Engineer: The target is a DUF1653 domain-containing protein from Halodesulfovibrio: MYYRHFKGKFYQTVAEALDTTTEEVVVIYRTLYASDHVWFTRPAAEFYGEKELADGTHVKRFAPVEKDQLPHEVQEYLKKHPVQGFL

The starting nanobody, numbered sequentially along its chain, is: QVQLQESGGGLVQAGGSLRLSCTTSGRTSNIDEYSWFRQAPGEEREFVGAIFVGSDYTYYADSVKGRFTISRDNAKNTFYLQMNSLKTEDTAVYYCAAIEGSYDDDNDDPDYWGQGTQVTVSS

Predicted complex (target, then binder):
């Protein structure tokens, strides 16, 4: 699934896992842009939760986006960098 | 390092308008949020508003909503605070600030600050 972060960058979720240290379910996701680190984890409650901004406004931390609604440059990135070998 | 410099402050009558500029330089590619703060004498700095670099989403303190607008001009490495319908309580030193991108997206504390520019609203 594809998501827009509240700061405007795009990500793709690929799996969920259990963190054996914290015993929390984490979302495994990747950047849809070039960066020094591509793969991330975050507790599922935070990934699907809200961020409170300094003005008291609540926004989704990650808002779902359909693939065809992604910016053109993000769709081009997906073509060049598919998720391979994980199924 | 990122350097920030405010300009455009001055004296304005209540009900008037003023536009502040913040010129950015240095390693700005890692900045994901720019913001404005203000500080009146003897008071703590207070948040005024911010803009996310990636989305241009803006948000504001309740005291300025509907009167102040933040915008960016990437070609000039500058962001702005347009202040309309000014009140005497808007009198303060205004600071621009920047937050570096971090994997901890709950950190709202600015990493870099400008020197400040005085805005004085007379009645």
């Amino acid at each position: 699934m594809y998501y827009r972060h509240f700061k405007g960058k795009f990500y793709q979720t690929v799996a969920e896992a259990l963190d054996t240290t914290t015993e929390e379910v984490v979302v495994i996701y990747r950047t849809l842009y070039a960066s020094d680190h591509v793969w991330f984890t975050r507790p599922a409650a935070e990934f699907y939760g809200e961020k409170e901004l300094a003005d008291g406004t609540h926004v989704k931390r990650f808002a779902p986006v359909e693939k065809d609604q992604l910016p053109h440059e993000v769709q081009e990135y997906l073509k060049k960098h598919p998720v391979q070998g994980f199924l | 390092q990122v350097q920030l410099q405010e300009s455009g402050g001055g004296l304005v009558q209540a009900g008037g308008s003023l536009r502040l500029s913040c010129t950015t330089s240095g390693r700005t590619s890692n900045i994901d949020e720019y913001s404005w703060f203000r500080q009146a004498p003897g008071e703590e700095r207070e948040f005024v508003g911010a803009i996310f670099v990636g989305s241009d989403y803006t948000y504001y303190a309740d005291s300025v909503k509907g009167r102040f607008t933040i915008s960016r001009d990437n070609a000039k490495n500058t962001f702005y605070l347009q202040m309309n319908s000014l009140k005497t309580e808007d009198t303060a030193v205004y600071y621009c600030a920047a937050i570096e991108g971090s994997y901890d997206d709950d950190n709202d504390d600015p990493d870099y600050w400008g020197q400040g520019t005085q805005v004085t609203v007379s009645s």

Analyst: All structures and binding outcomes here are computed predictions, not measurements.

Engineer: What does Tyr59His do in the binder's CDR2?

Analyst: Tyr59 rests against target Leu53, Ala54 and Asp55. Predicted affinity holds level, so the starting design remains the current lead. Histidine loses target Ala54 but keeps the other two, suggesting a smaller ring is adequate.

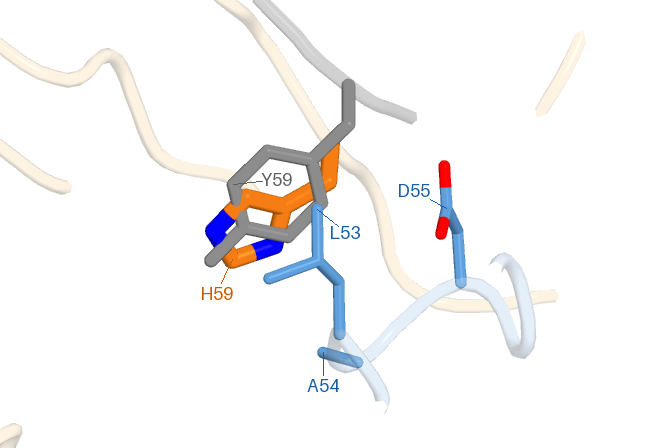
Tyr59His is shown with the old side chain gray, the new one orange, and target Leu53, Ala54 and Asp55 blue. These views use one predicted model apiece and draw its polar contacts as dashes; the text counts only contacts that most of the models share.

Engineer: What about Asp32Lys in CDR1 with Asp108Ser in CDR3?

Analyst: These aspartates form salt bridges with target Lys7 and Lys51, respectively. Predicted affinity falls, and no reliable binding pose emerges. Both changes remove a favorable charge, and Asp32Lys may add repulsion, but their effects cannot be separated.

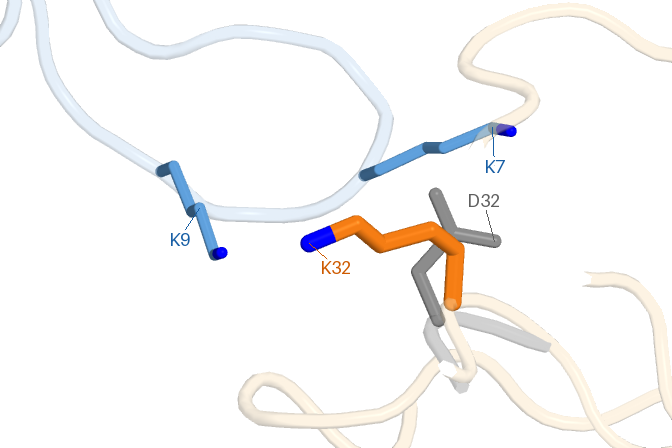
Asp32Lys is overlaid on the earlier pose, beside target Lys7 and Lys9.

Engineer: And Phe52Asn in CDR2 with Asp105Tyr in CDR3?

Analyst: Phe52 touches target Phe6, Lys7 and Leu53. Asp105 hydrogen-bonds to target His5, touches Phe6 and pairs with Arg42 and Arg61. Predicted affinity falls. The pose is uncertain, but lost aromatic packing and lost charge pairing are both plausible causes.

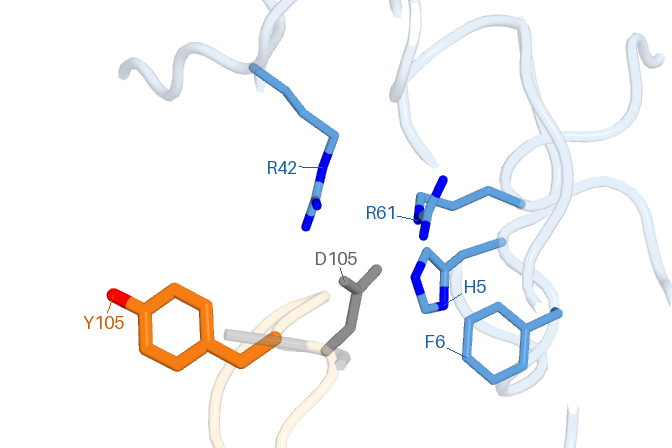
Asp105Tyr appears with target His5, Phe6, Arg42 and Arg61.

Engineer: How does Asp104Asn fare, also in CDR3?

Analyst: Asp104 has no stable partner on the target, and predicted affinity is essentially unchanged. Asparagine finds none either, so this charge seems dispensable.

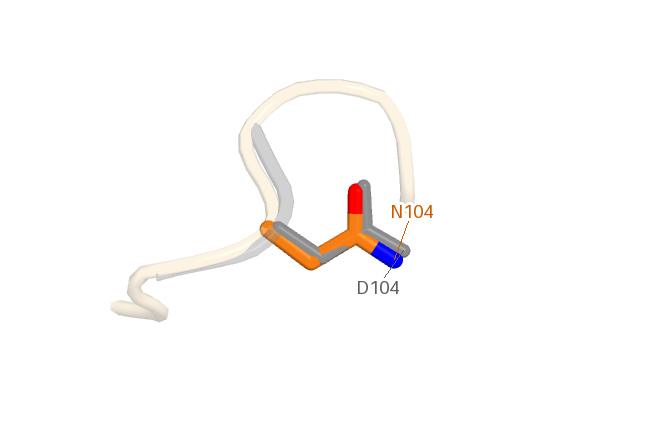
Asp104Asn is shown with no target residue close enough to draw.

Engineer: What about nearby Asp106Ser?

Analyst: Asp106 forms salt bridges with target Lys51 and Arg61 and a backbone hydrogen bond with Lys51, but lies near target Glu46. Predicted affinity stays about the same. Serine only grazes that lysine, while binder Tyr103 gains a backbone hydrogen bond with target Arg42. Relief from the glutamate's repulsion may offset the lost bridges.

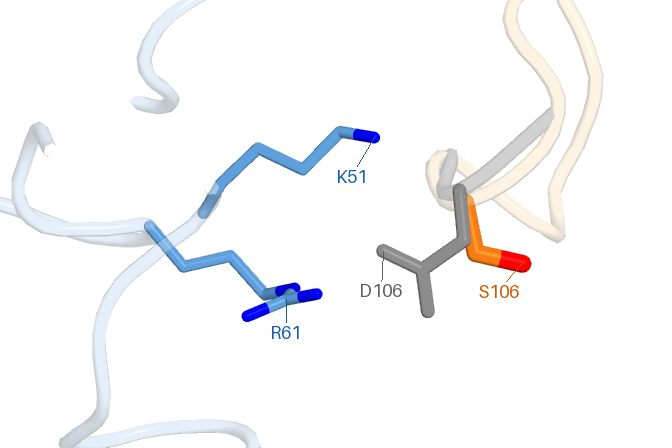
Asp106Ser appears beside target Lys51 and Arg61.

Engineer: Suppose Ser29Phe in CDR1 comes with Tyr103Asp in CDR3.

Analyst: Ser29 makes no lasting contact, while Tyr103 lies against target His37 and Phe40. Predicted affinity falls, with no dependable pose. Putting a charge against that aromatic patch is the likelier cause, though neither change is isolated.

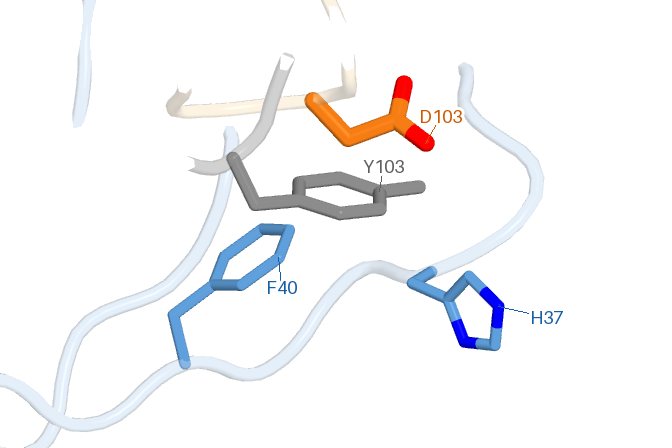
Tyr103Asp is overlaid on the earlier pose, near target His37 and Phe40.

Engineer: What happens with Tyr59Phe?

Analyst: The tyrosine covers target Leu53, Ala54 and Asp55. Predicted affinity rises, making this variant the current lead. Phenylalanine keeps those contacts, and binder Glu33 gains a salt bridge with target Lys7. The leucine and alanine probably suit a ring without a polar hydroxyl.

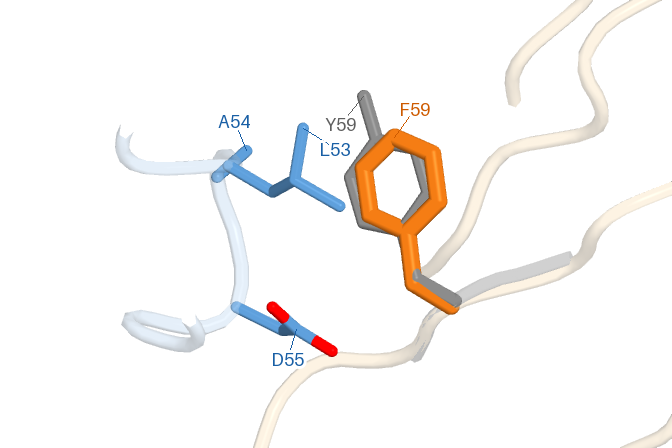
Tyr59Phe is drawn with target Leu53, Ala54 and Asp55.

Engineer: From there, what does Phe59Arg do?

Analyst: It replaces the ring on that same patch, and predicted affinity falls. Arginine still reaches target Leu53 and Asp55, but the pose shifts. Binder framework residues Phe47 and Lys65 lose target Ala54 and Asp55, respectively, and binder Glu33 loses its bridge. A flexible, charged chain probably fits this surface poorly.

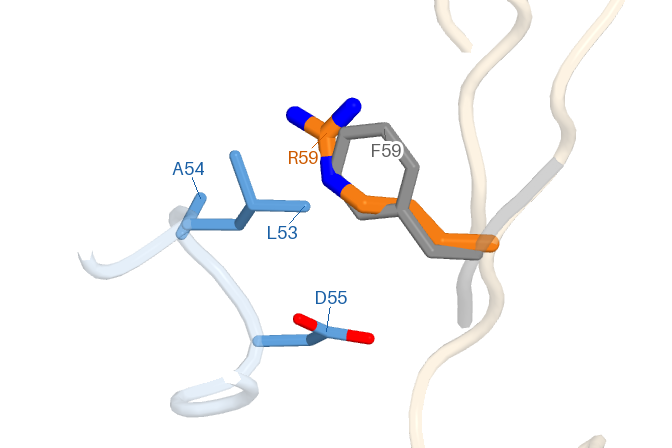
Phe59Arg is drawn with target Leu53, Ala54 and Asp55.

Engineer: How about Asp105Tyr together with Asp106Leu?

Analyst: Between them, these aspartates pair with target Arg42, Lys51 and Arg61. Predicted affinity falls sharply, and the binder cannot be placed reliably. Bulky neutral residues probably leave that positive cluster short of partners.

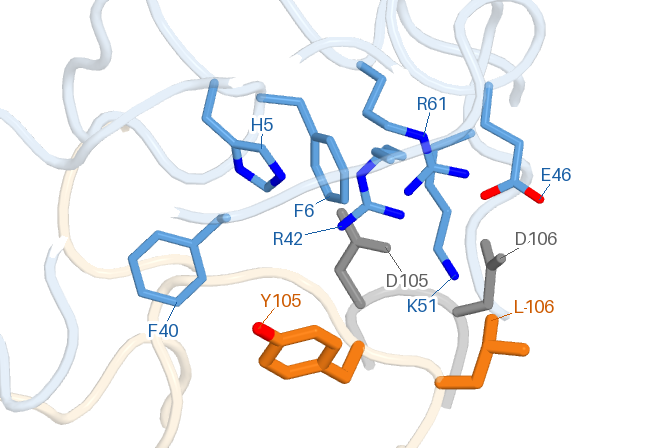
Asp105Tyr and Asp106Leu appear with target residues including Arg42, Lys51 and Arg61.

Engineer: And Ser55Ala in CDR2 with Asp106Asn?

Analyst: Ser55 only brushes target Arg4, Phe6, Lys7 and Gly8, while Asp106 bridges to target Lys51 and Arg61. Predicted affinity rises, and both changes join the current lead. Binder Ala55 sits against target Lys7, their backbones hydrogen-bonded, and Asn106 hydrogen-bonds to target Arg61. The closer backbone fit may explain the gain, but neither change is tested alone.

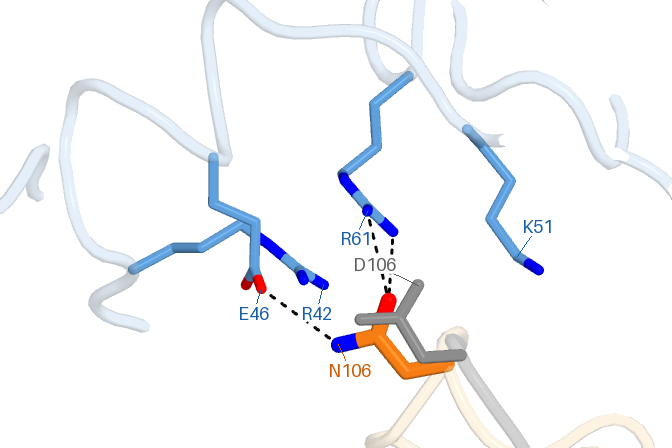
Asp106Asn is shown among target Arg42, Glu46, Lys51 and Arg61.

Engineer: What comes of Tyr103Gln plus Asp105Lys?

Analyst: Tyr103 contacts target His37 and Phe40, and Asp105 engages target His5, Phe6, Arg42 and Arg61. There is a large fall in predicted affinity. Glutamine keeps only target Phe40, and lysine has no stable contact. A positive charge is probably unwelcome beside the arginines, and the missing ring may add to the cost.

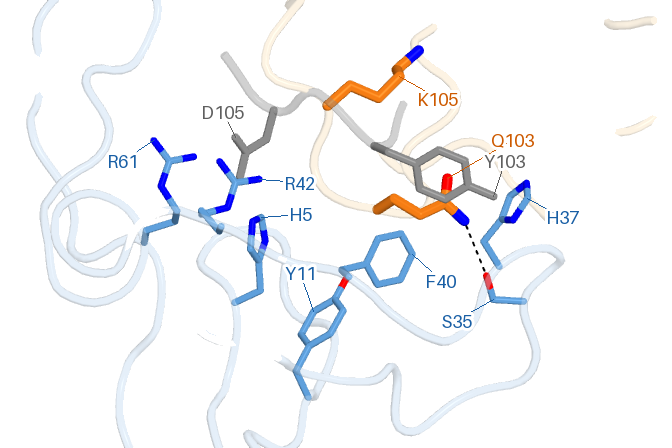
Tyr103Gln and Asp105Lys appear with target residues including His37, Phe40, Arg42 and Arg61.

Engineer: What about Tyr103Phe with Asp108Ser?

Analyst: Tyr103 occupies the aromatic patch, and Asp108 pairs with target Lys51. Predicted affinity falls. Phenylalanine retains target His37 and Phe40 and adds a backbone hydrogen bond with Arg42, whereas serine has no steady partner. The lost salt bridge is a likely cause, although the missing hydroxyl could also matter.

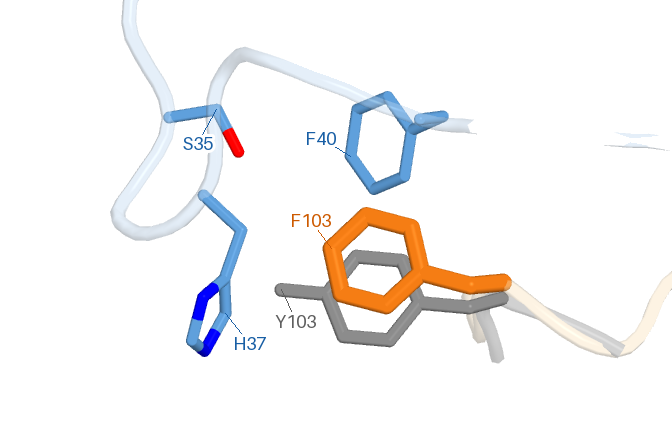
Tyr103Phe is shown beside target Ser35, His37 and Phe40.

Engineer: And Tyr57Leu in CDR2 with Asp108Trp?

Analyst: Tyr57 lightly touches target Leu53 and Val59, and Asp108 bridges to target Lys51. Predicted affinity falls steeply. Leucine grazes target Phe6, tryptophan leans on target Ala54, and binder Phe47 loses target Asp55. The new packing apparently cannot replace the charge pair, though either change may contribute.

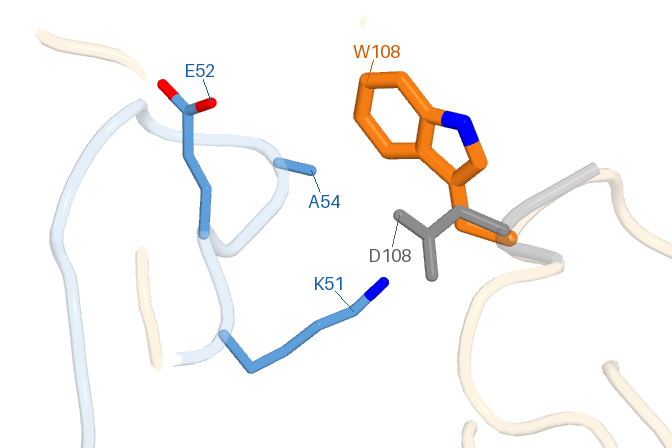
Asp108Trp appears near target Lys51, Glu52 and Ala54.

Engineer: What does Phe52Tyr do alone?

Analyst: Phe52 nestles among target Phe6, Lys7 and Leu53. With tyrosine, predicted affinity falls. The ring loses target Leu53 and the pose shifts, giving CDR1 new contacts but costing binder Phe47 and Ala55 their packing. The site probably has trouble accommodating the hydroxyl.

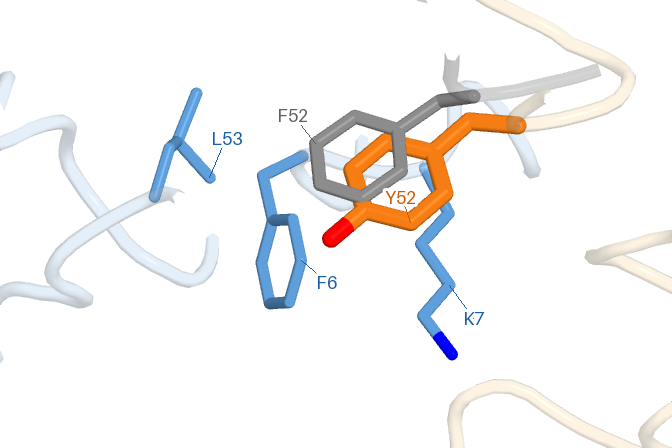
Phe52Tyr is drawn with target Phe6, Lys7 and Leu53.

Engineer: How does Ala55Gly with Phe59Tyr compare?

Analyst: Ala55 holds target Lys7 through packing and a backbone hydrogen bond, while Phe59 covers target Leu53, Ala54 and Asp55. Predicted affinity falls a long way. Tyrosine keeps the ring's contacts, but glycine merely skims target Lys7 and Gly8. Tyrosine already ranks below phenylalanine here, and glycine's flexibility may compound the loss.

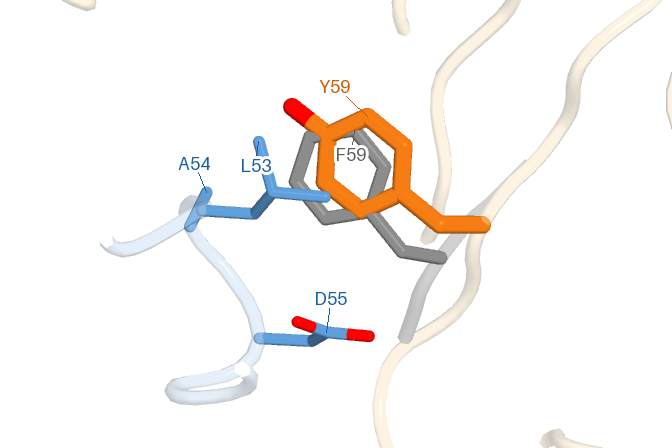
Phe59Tyr is shown against target Leu53, Ala54 and Asp55.

Engineer: What about Gly54Val in CDR2 with Asn106Asp?

Analyst: Gly54 hardly reaches target Lys7 and Gly8, and Asn106 hydrogen-bonds to target Arg61. Predicted affinity rises, so this variant becomes the current lead. Valine presses against target Gly8 and Lys9, and aspartate restores the bridges to target Lys51 and Arg61. Since aspartate and serine rank alike at 106 in the starting design, the added packing may matter more, but it is not isolated.

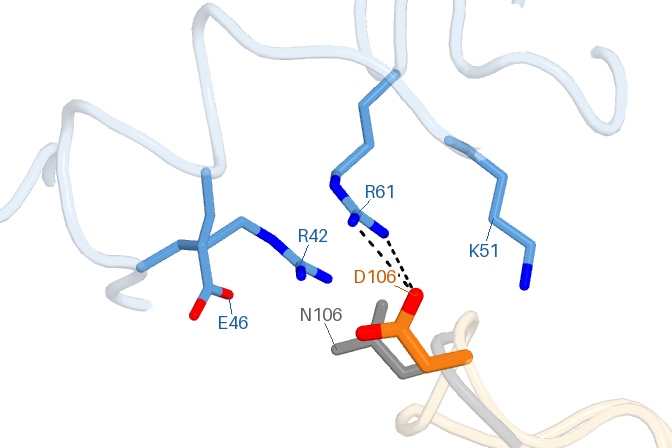
Asn106Asp is shown among target Arg42, Glu46, Lys51 and Arg61.

Engineer: What happens with Tyr103Ala?

Analyst: It removes the ring lying on target His37 and Phe40, and predicted affinity falls sharply. Alanine touches target Tyr33 and Phe40 and makes backbone hydrogen bonds with Tyr11 and Tyr33. These apparently cannot substitute for a broad aromatic surface.

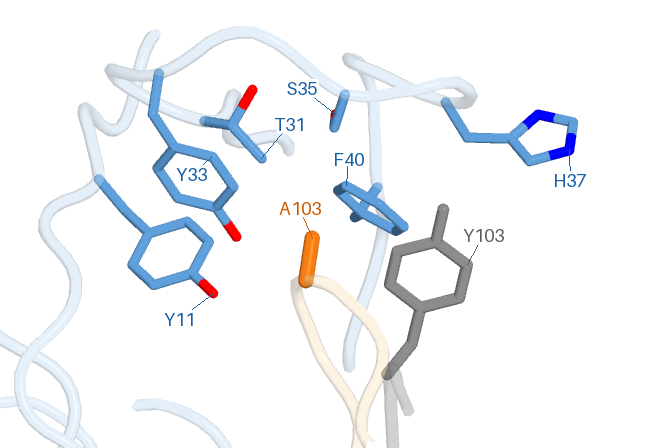
Tyr103Ala appears near target Tyr11, Tyr33, His37 and Phe40, with the old binder overlaid on the new pose.

Engineer: And Phe59Tyr with Tyr103Thr?

Analyst: Phe59 contacts target Leu53, Ala54 and Asp55, and Tyr103 contacts target His37 and Phe40. Predicted affinity falls heavily. Binder Tyr59 keeps its patch, but threonine scarcely reaches the target's two rings. Both changes probably contribute, given the single changes at these positions.

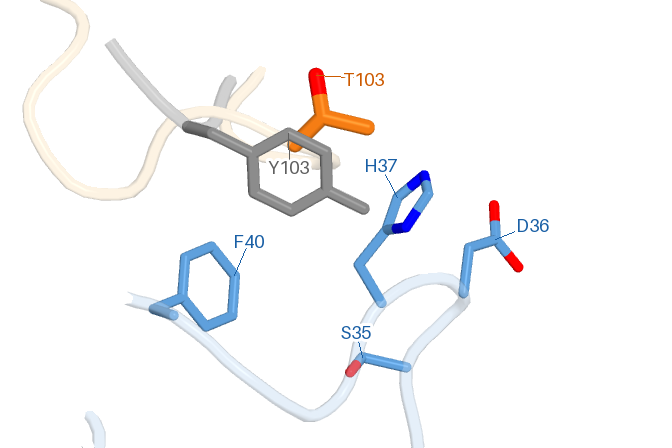
Tyr103Thr is drawn with target Ser35, Asp36, His37 and Phe40.

Engineer: Which variant is best overall?

Analyst: The one carrying Gly54Val, Ser55Ala and Tyr59Phe, with Asp106 as at the start. Its predicted affinity is far above the starting design's, and its interface is confidently modelled.

Its sequence is: QVQLQESGGGLVQAGGSLRLSCTTSGRTSNIDEYSWFRQAPGEEREFVGAIFVVADYTFYADSVKGRFTISRDNAKNTFYLQMNSLKTEDTAVYYCAAIEGSYDDDNDDPDYWGQGTQVTVSS

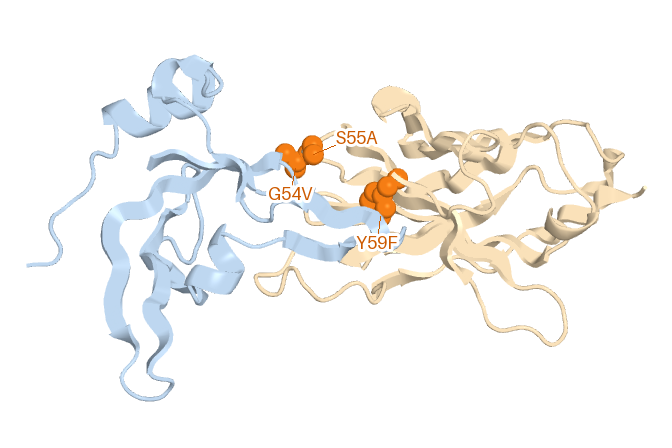
The final complex shows the target pale blue and the binder pale orange, with side chains that differ from the start as orange spheres.

Engineer: What does this target want from a binder?

Analyst: The predictions favor acidic side chains facing its positive ones: binder Asp105 at target Arg42 and Arg61, Asp108 at target Lys51, and Asp32 and Glu33 at target Lys7. That evidence comes from contacts and paired changes. Binder position 106 is more tolerant, and 104 needs no charge.

They also favor aromatic rings: binder Tyr103 on target His37 and Phe40, Phe52 on target Phe6, Lys7 and Leu53, and Phe59 on target Leu53 through Asp55, supported by the binder's Phe47 and Lys65. Compact nonpolar residues at binder 54 and 55 appear to suit target Lys7 through Lys9.

In the binder, they disfavor hydroxyls on the rings at 52 and 59, arginine at 59, small or nonaromatic residues at 103, and variants that give up the negative charge at 32, 105 or 108.